Redesigning a minibinder for a Streptomyces NUDIX protein

The target, a NUDIX domain-containing protein from Streptomyces: MVNRLIGAAWHRLRGPLQWRLMWLAHATFMVGVTGVVRDDEGRVLLLHHRLWRKDTPWGLPTGYARRGEPFEQTVVREVREETGLDVAPGPLVRLTSGYHLRAEAAYEARLTGGTLRLDPREILDAGWYAPDDLPEGLIASHRELILGVGAESGASGAR

The starting binder, 83 residues long: SQRERDNALYDELIRDFQAIRAELVRALREAGDGDADDLRLQIAIADRSIEILREGKAAGKTIEAAVNKLPNFLFRAEIGMRN

The two are predicted to dock like this:
């Protein structure tokens, strides 16, 4: 008797009300996605931001995932929106947590085409950089993504 | 109508960023040399945010479309301020 009533109540809670109960019981997060975009020579796409600190203006393409969008497709869409370039998505590089309302994911991606188009109100320049010749003004967290090092591996688990 | 609700939401968000900008300008006037560059950067970020909202409203975009562009810009700006 009780198990049937619980099952029936759960089925009635499907849809919008069930989602509200899920939100009350669980944390939800926006997911910011960063793309490590590489060309056929292994160079990495970096963007020079007009509205970043002057000493560290270089970084990787980024943006939020949309509802129902696989994170691999977020990379493709965000690179196209910021740069006009077409890419094929690659594997997950890193998932970072510990923010209040956000998780961050980084994916590899490979250049496949497109024509560079930038919005100069936000992006002053874009360039392809070899991993052994990255600009000094590249923010540290993105340098770590490109080089594949864990957080200076205080964790020491470089495997 | 939906367009009227969207316009009202645009106007509310613009006012919110204008208020944030005004507070940053007051803080800049009172700042010592050590904080001025970061405050100027934050003012410029607020100005671009207002510009994004005004462009979306003028183009007749839904508030959902504008919300996608502005949160992405603010996320990118936060990354750039992380030192």
């Amino acid at each position: 008797m009780v198990n049937r009533l619980i099952g029936a109540a759960w089925h009635r809670l499907r849809g919008p009300l069930q989602w509200r109960l899920m939100w009350l019981a669980h944390a939800t997060f926006m997911v910011g996605v960063t793309g490590v975009v590489r060309d056929d020579e292994g160079r990495v796409l970096l963007l020079h931001h007009r509205l970043w600190r002057k000493d560290t203006p270089w970084g990787l393409p980024t943006g939020y995932a949309r509802r129902g969008e696989p994170f691999e497709q977020t990379v493709v869409r965000e690179v196209r929106e910021e740069t006009g370039l077409d890419v094929a998505p690659g594997p997950l590089v890193r998932l970072t947590s510990g923010y209040h309302l956000r998780a961050e994911a980084a994916y590899e991606a490979r250049l496949t085409g497109g024509t560079l188009r930038l919005d100069p109100r936000e992006i002053l320049d874009a360039g392809w950089y070899a991993p052994d010749d990255l600009p000094e003004g590249l923010i540290a967290s993105h340098r770590e993504l490109i080089l594949g090092v864990g957080a200076e591996s205080g964790a020491s688990g470089a495997r | 109508s939906q367009r009227e609700r969207d316009n009202a939401l645009y106007d509310e968000l613009i006012r919110d960023f204008q208020a944030i900008r005004a507070e940053l300008v007051r803080a800049l006037r009172e700042a010592g040399d050590g904080d001025a560059d970061d405050l100027r950067l934050q003012i410029a970020i607020a100005d671009r945010s207002i510009e994004i909202l005004r462009e979306g409203k003028a183009a007749g975009k839904t508030i959902e479309a504008a919300v996608n562009k502005l949160p992405n810009f603010l996320f990118r700006a936060e990354i750039g301020m992380r030192n």

The site on the target includes a loop carrying L51, W52 and R53, strand residues T62, Y64, R102 and E104, the helical glutamates E78 and E82, and loop residues D119, R121 and E122. The binder meets it with its second and third helices and its tail.

Every structure and outcome here is a computational prediction, judged at the interface, and none is a measurement. Each round mutates the best design so far, called the reference, and is compared with it. Residues belong to the binder unless marked as the target's.

Q: N68, on the third helix, only grazes target R66. What does N68F do?

A: It is predicted to weaken binding sharply. The variant has no reliable pose, so contacts cannot explain the result. The starting design remains the reference.

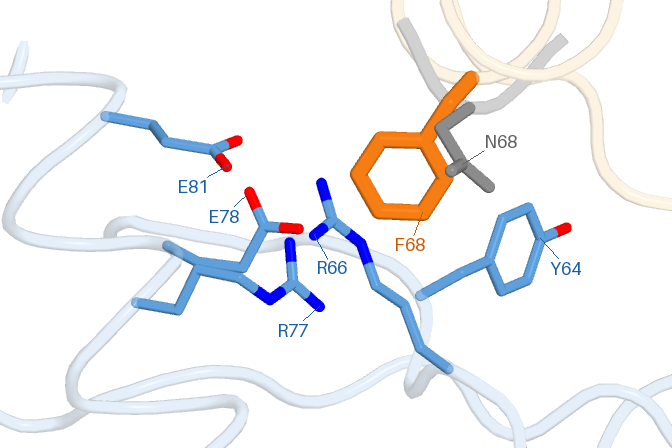
N68F laid onto the earlier design's pose near target Y64, R66 and E78, with the old side chain gray, the new one orange and target residues blue. Each close-up shows one of several predicted models, with close polar atoms joined by dashes; the text follows the consensus of the predictions, so the two can differ.

Q: P71, in the same helix, rests against target Y64. How does P71E fare?

A: Predicted affinity is higher, and P71E is carried forward. E71 still rests on target Y64, while F75 gains packing against target T62. Proline lacks a backbone NH and can distort a helix, so its removal may matter more than the added charge.

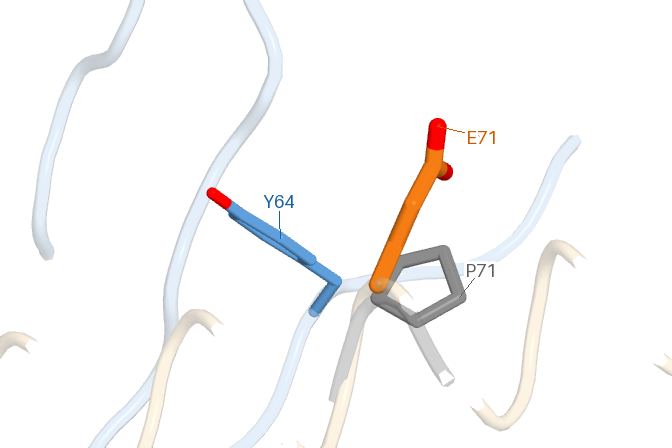
P71E beside target Y64.

Q: E71 lies on target Y64. R76 hydrogen-bonds to the target backbone at T62, bonds to target W52 through its own backbone, and forms salt bridges with target E78, E82 and E122. What about E71V with R76K?

A: Predicted binding holds steady, and the reference stays. V71 still meets target Y64. K76 keeps its links to target W52, E78 and E82, loses the E122 bridge, and packs against T62 without the hydrogen bond. A positive charge seems to satisfy this acidic patch.

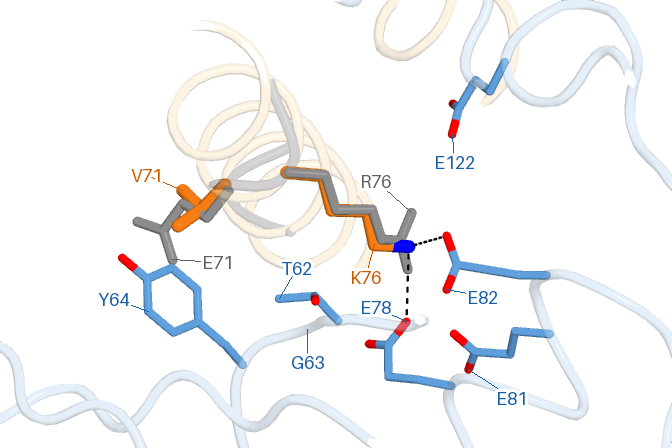
E71V and R76K with target T62, Y64, E78, E82 and E122.

Q: Along the third helix, E71 touches target Y64, E78 pairs with target R102, and I79 sits against target W52. What follows from E71R, E78W and I79Y?

A: Together they are expected to hurt badly. Y79 reaches target T62 and hydrogen-bonds to target H142, but R71 hardly meets target Y64 and W78 finds no lasting partner. F75 also loses target T62, R102 and E104. The bulkier residues may unseat the helix, though no single mutation can be blamed.

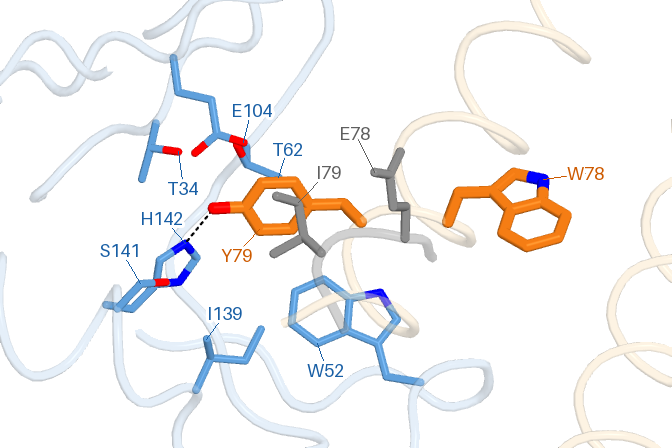
E78W and I79Y with target W52, T62, E104 and H142.

Q: F75 nestles among target G32, T62, G63, Y64, R102 and E104. What happens with F75D?

A: Predicted affinity is lower. D75 hydrogen-bonds to target Y64 and pairs with target R102, but most of the ring's packing disappears, as does the binder's E78 bridge to that arginine. A small acid probably cannot fill this pocket, and may sit poorly near target E104.

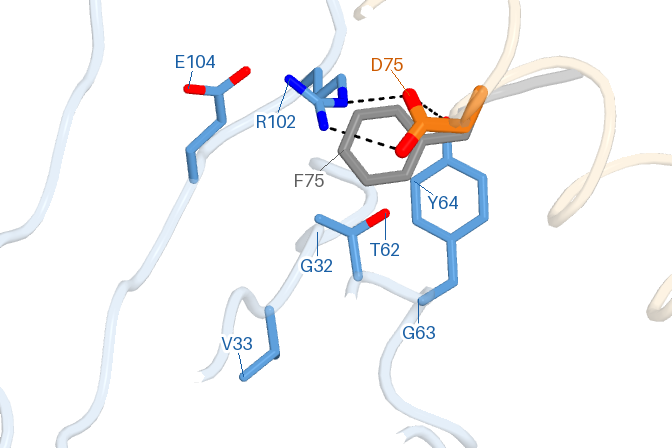
F75D among target G32, T62, Y64, R102 and E104.

Q: I79 leans on target W52. Does I79L make a difference?

A: The prediction is essentially unchanged, so isoleucine stays. L79 touches target W52 and also T62, suggesting that either aliphatic shape can cover this surface.

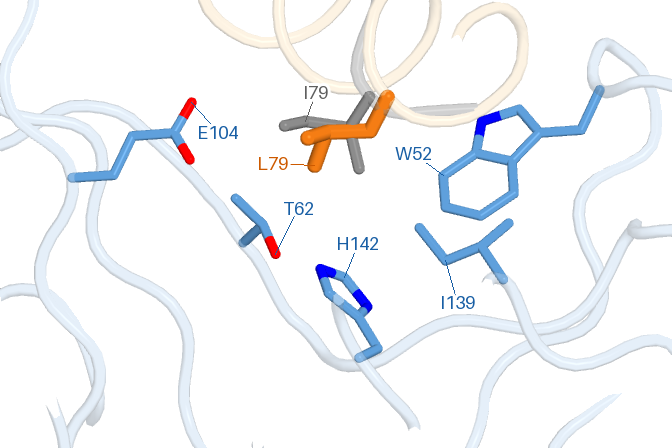
I79L near target W52 and T62.

Q: With E71 on target Y64 and R76 among target E78, E82 and E122, what do E71D and R76K do?

A: They are expected neither to help nor to hurt, and are left behind. D71 keeps contact with target Y64, and K76 again bridges target E78 and E82. Position 71 appears undemanding about side-chain shape.

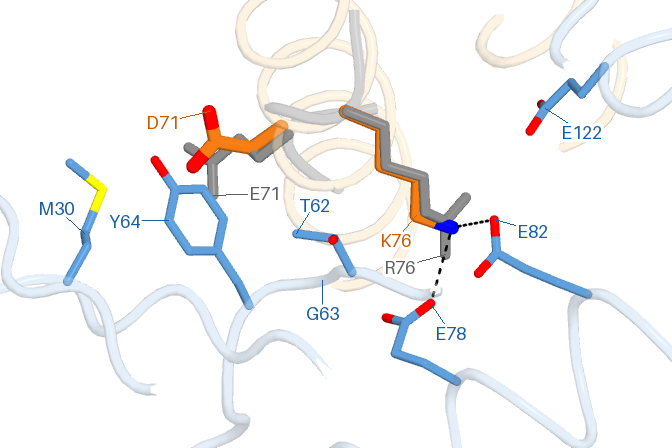
E71D and R76K with target Y64, E78, E82 and E122.

Q: I45, on the second helix, brushes target L51, while F73, on the third, presses against target L51 and E122. What comes of I45M with F73G?

A: The pair is predicted to diminish binding greatly. M45 stays marginal, and G73 has no stable target contact. Losing the ring is the likelier cause, since glycine leaves the leucine less covered and favors helices poorly, but the mutations are not separated.

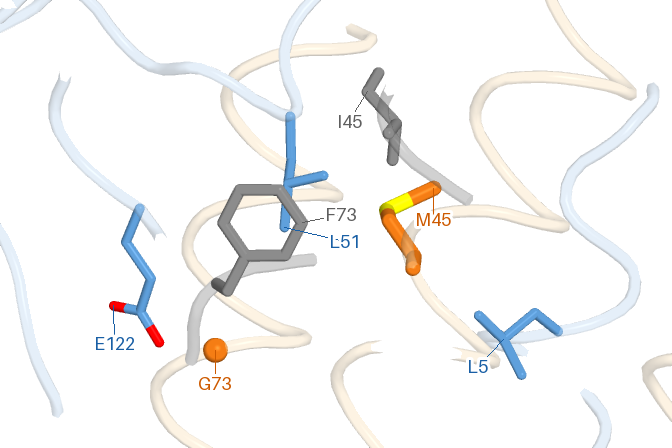
I45M and F73G with target L51 and E122.

Q: N68 has no persistent target contact in the reference, and F75 occupies the pocket beside target E104. How does N68F with F75Y turn out?

A: This combination is predicted to strengthen binding and becomes the reference. Y75 preserves the ring's packing and adds a hydrogen bond to target E104, a natural partner for its hydroxyl. F68 lies against target Y64, A65 and R66. The round cannot divide the credit, but the earlier N68F result evidently depends on context or on its uncertain pose.

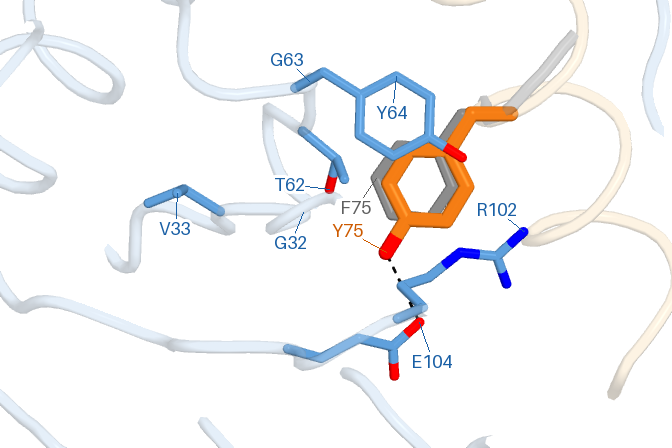
F75Y among target G32, T62, Y64, R102 and E104.

Q: V25, on the first helix, makes no regular contact with the target. What is the effect of V25E?

A: Predicted affinity stays level, probably because E25 is also away from the interface. Valine is retained.

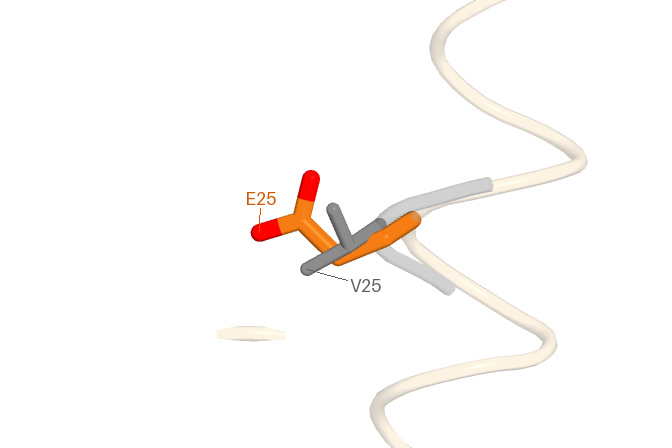
V25E, with no target residue close enough to draw.

Q: N72, on the third helix, hydrogen-bonds to target E78 and the backbone of target Y64. In the tail, R82 pairs with target E104 near target R102, and N83 skims target A140 and S141. What about N72Q, R82T and N83Y?

A: The set is expected to hurt. Q72 keeps the backbone bond and packs against target G63 and Y64, but loses target E78. T82 gives up the salt bridge, Y83 makes only glancing contact, and R76 loses target E122. The missing polar links plausibly add up, though their shares are unknown.

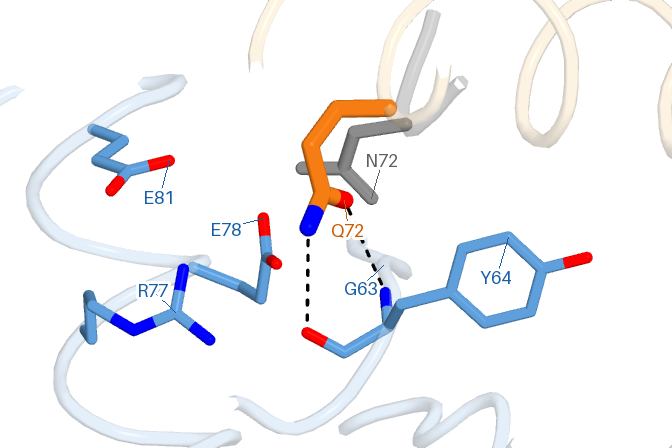
N72Q near target G63, Y64 and E78.

Q: I50 sits on the second helix without a steady target partner. How does I50M compare?

A: No real change in binding is predicted, and the reference stands. M50 likewise has no partner, which probably explains it.

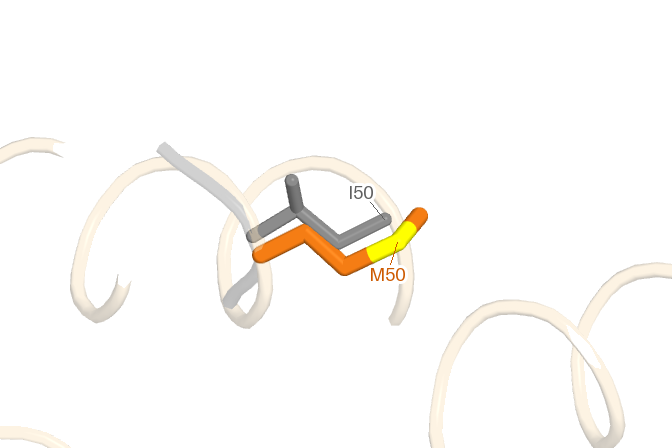
I50M, with no target residue within drawing range.

Q: R15, on the first helix, is clear of the target, F68 covers target Y64, A65 and R66, and E71 now only grazes target Y64. What do R15A, F68N and E71Q do?

A: Predicted affinity is about the same, and none is adopted. A15 and N68 have no stable target contacts, and Q71 remains peripheral. The F68 packing thus looks dispensable, pointing toward Y75 in the earlier gain, although the accompanying mutations could mask a loss.

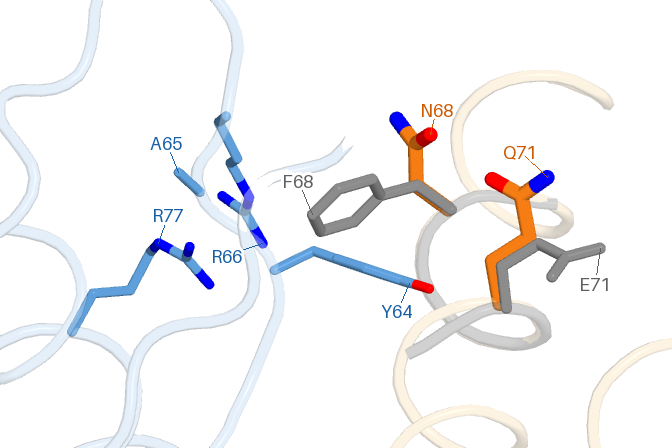
F68N and E71Q near target Y64, A65 and R66.

Q: Q18, also on the first helix, has no lasting contact with the target. What does Q18E bring?

A: Binding is predicted to stay much as it is, so the reference is unchanged. E18 finds no target partner for its charge.

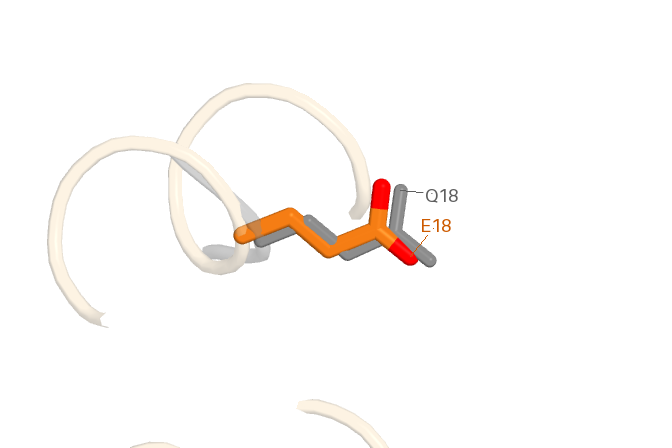
Q18E, with no target residue near enough to show.

Q: On the second helix, L41 lies against target L51, W52 and R53, and I52 just reaches target E122. How do L41Q and I52E fare?

A: Predicted affinity is far lower. Q41 still meets that loop and even hydrogen-bonds to the backbone of target L51. E52 has no steady contact, and R48 loses its packing and salt bridge with target E122. A polar residue may suit the greasy loop poorly, and the new acid may draw R48 away; either could be responsible.

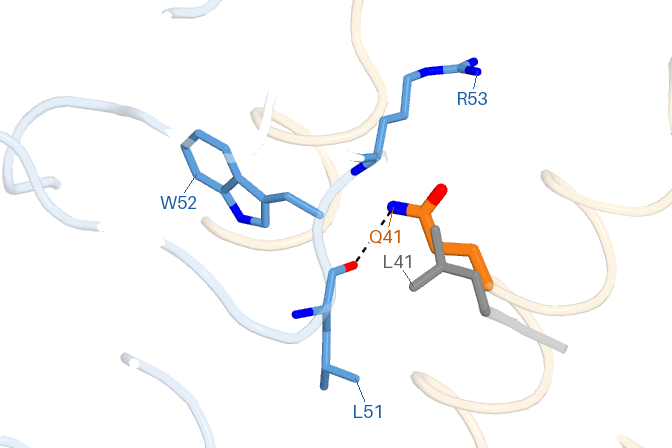
L41Q against target L51, W52 and R53.

Q: E51, on the second helix, lightly touches target R121. What happens with E51Q?

A: The predicted effect is negligible, and glutamate stays. Q51 touches the arginine just as lightly, so this charge seems to contribute little here.

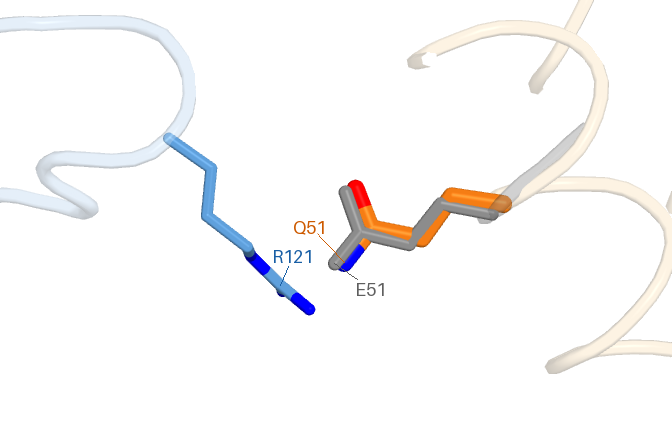
E51Q beside target R121.

Q: Q18 and the second helix's Q42 lack steady target contacts, and E71 brushes target Y64. What follows from Q18E, Q42R and E71Q together?

A: They are predicted to boost binding, and all are carried forward. E18 and R42 still have no regular partners, and Q71 only brushes target Y64, so the contacts do not explain the gain. Q18E was neutral alone and E71Q was part of a neutral set, but Q42R is never isolated.

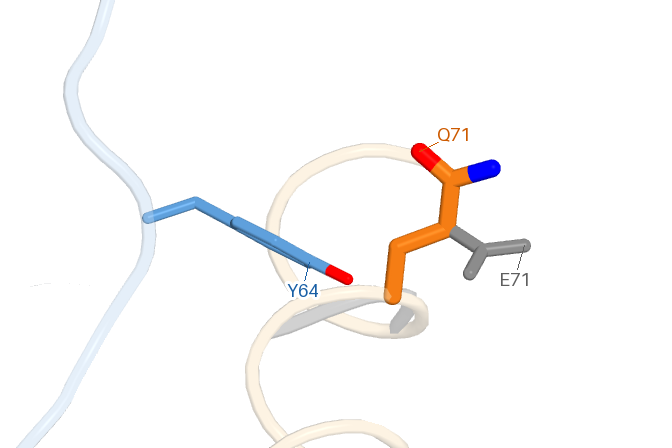
E71Q beside target Y64.

Q: A44, on the second helix, makes slight contact with target L51. What does A44G do?

A: Predicted binding hardly moves, and alanine is kept. G44 remains at the edge of target L51, so the methyl group apparently adds little.

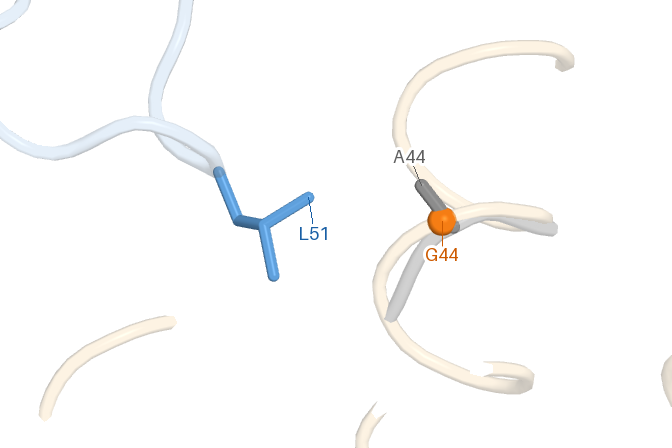
A44G near target L51.

The best design carries Q18E, Q42R, N68F, P71Q and F75Y. Its modelled interface is confident, and its predicted affinity is far higher than the starting binder's.

Its sequence: SQRERDNALYDELIRDFEAIRAELVRALREAGDGDADDLRLRIAIADRSIEILREGKAAGKTIEAAVFKLQNFLYRAEIGMRN

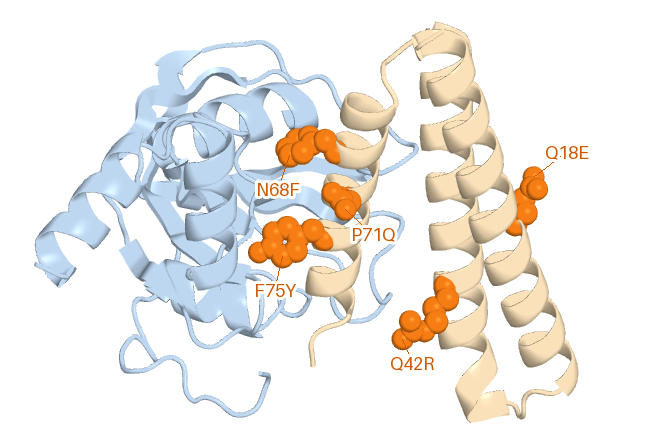
The whole final complex, with the target pale blue, the binder pale orange and side chains that differ from the start as orange spheres.

For this target, the predictions favor an aromatic ring at binder position 75, with tyrosine able to bond to target E104. They favor hydrophobic residues at 41, 73 and 79 against target L51 and W52, with isoleucine or leucine serving at 79. Position 76 suits arginine or lysine facing target E78 and E82, while 71 accepts several replacements for proline.

The best design also retains N72 bonded to target Y64 and E78, and salt bridges from R48 to target D119 and E122, E55 to target R121, E78 to target R102, and R82 to target E104, though none is tested alone. The predictions argue against aspartate at 75 and, from combined mutations only, against glycine at 73, added bulk at 78 and 79, or polar replacements at 41 and 52. A new hydrogen bond does not appear to make up for lost packing.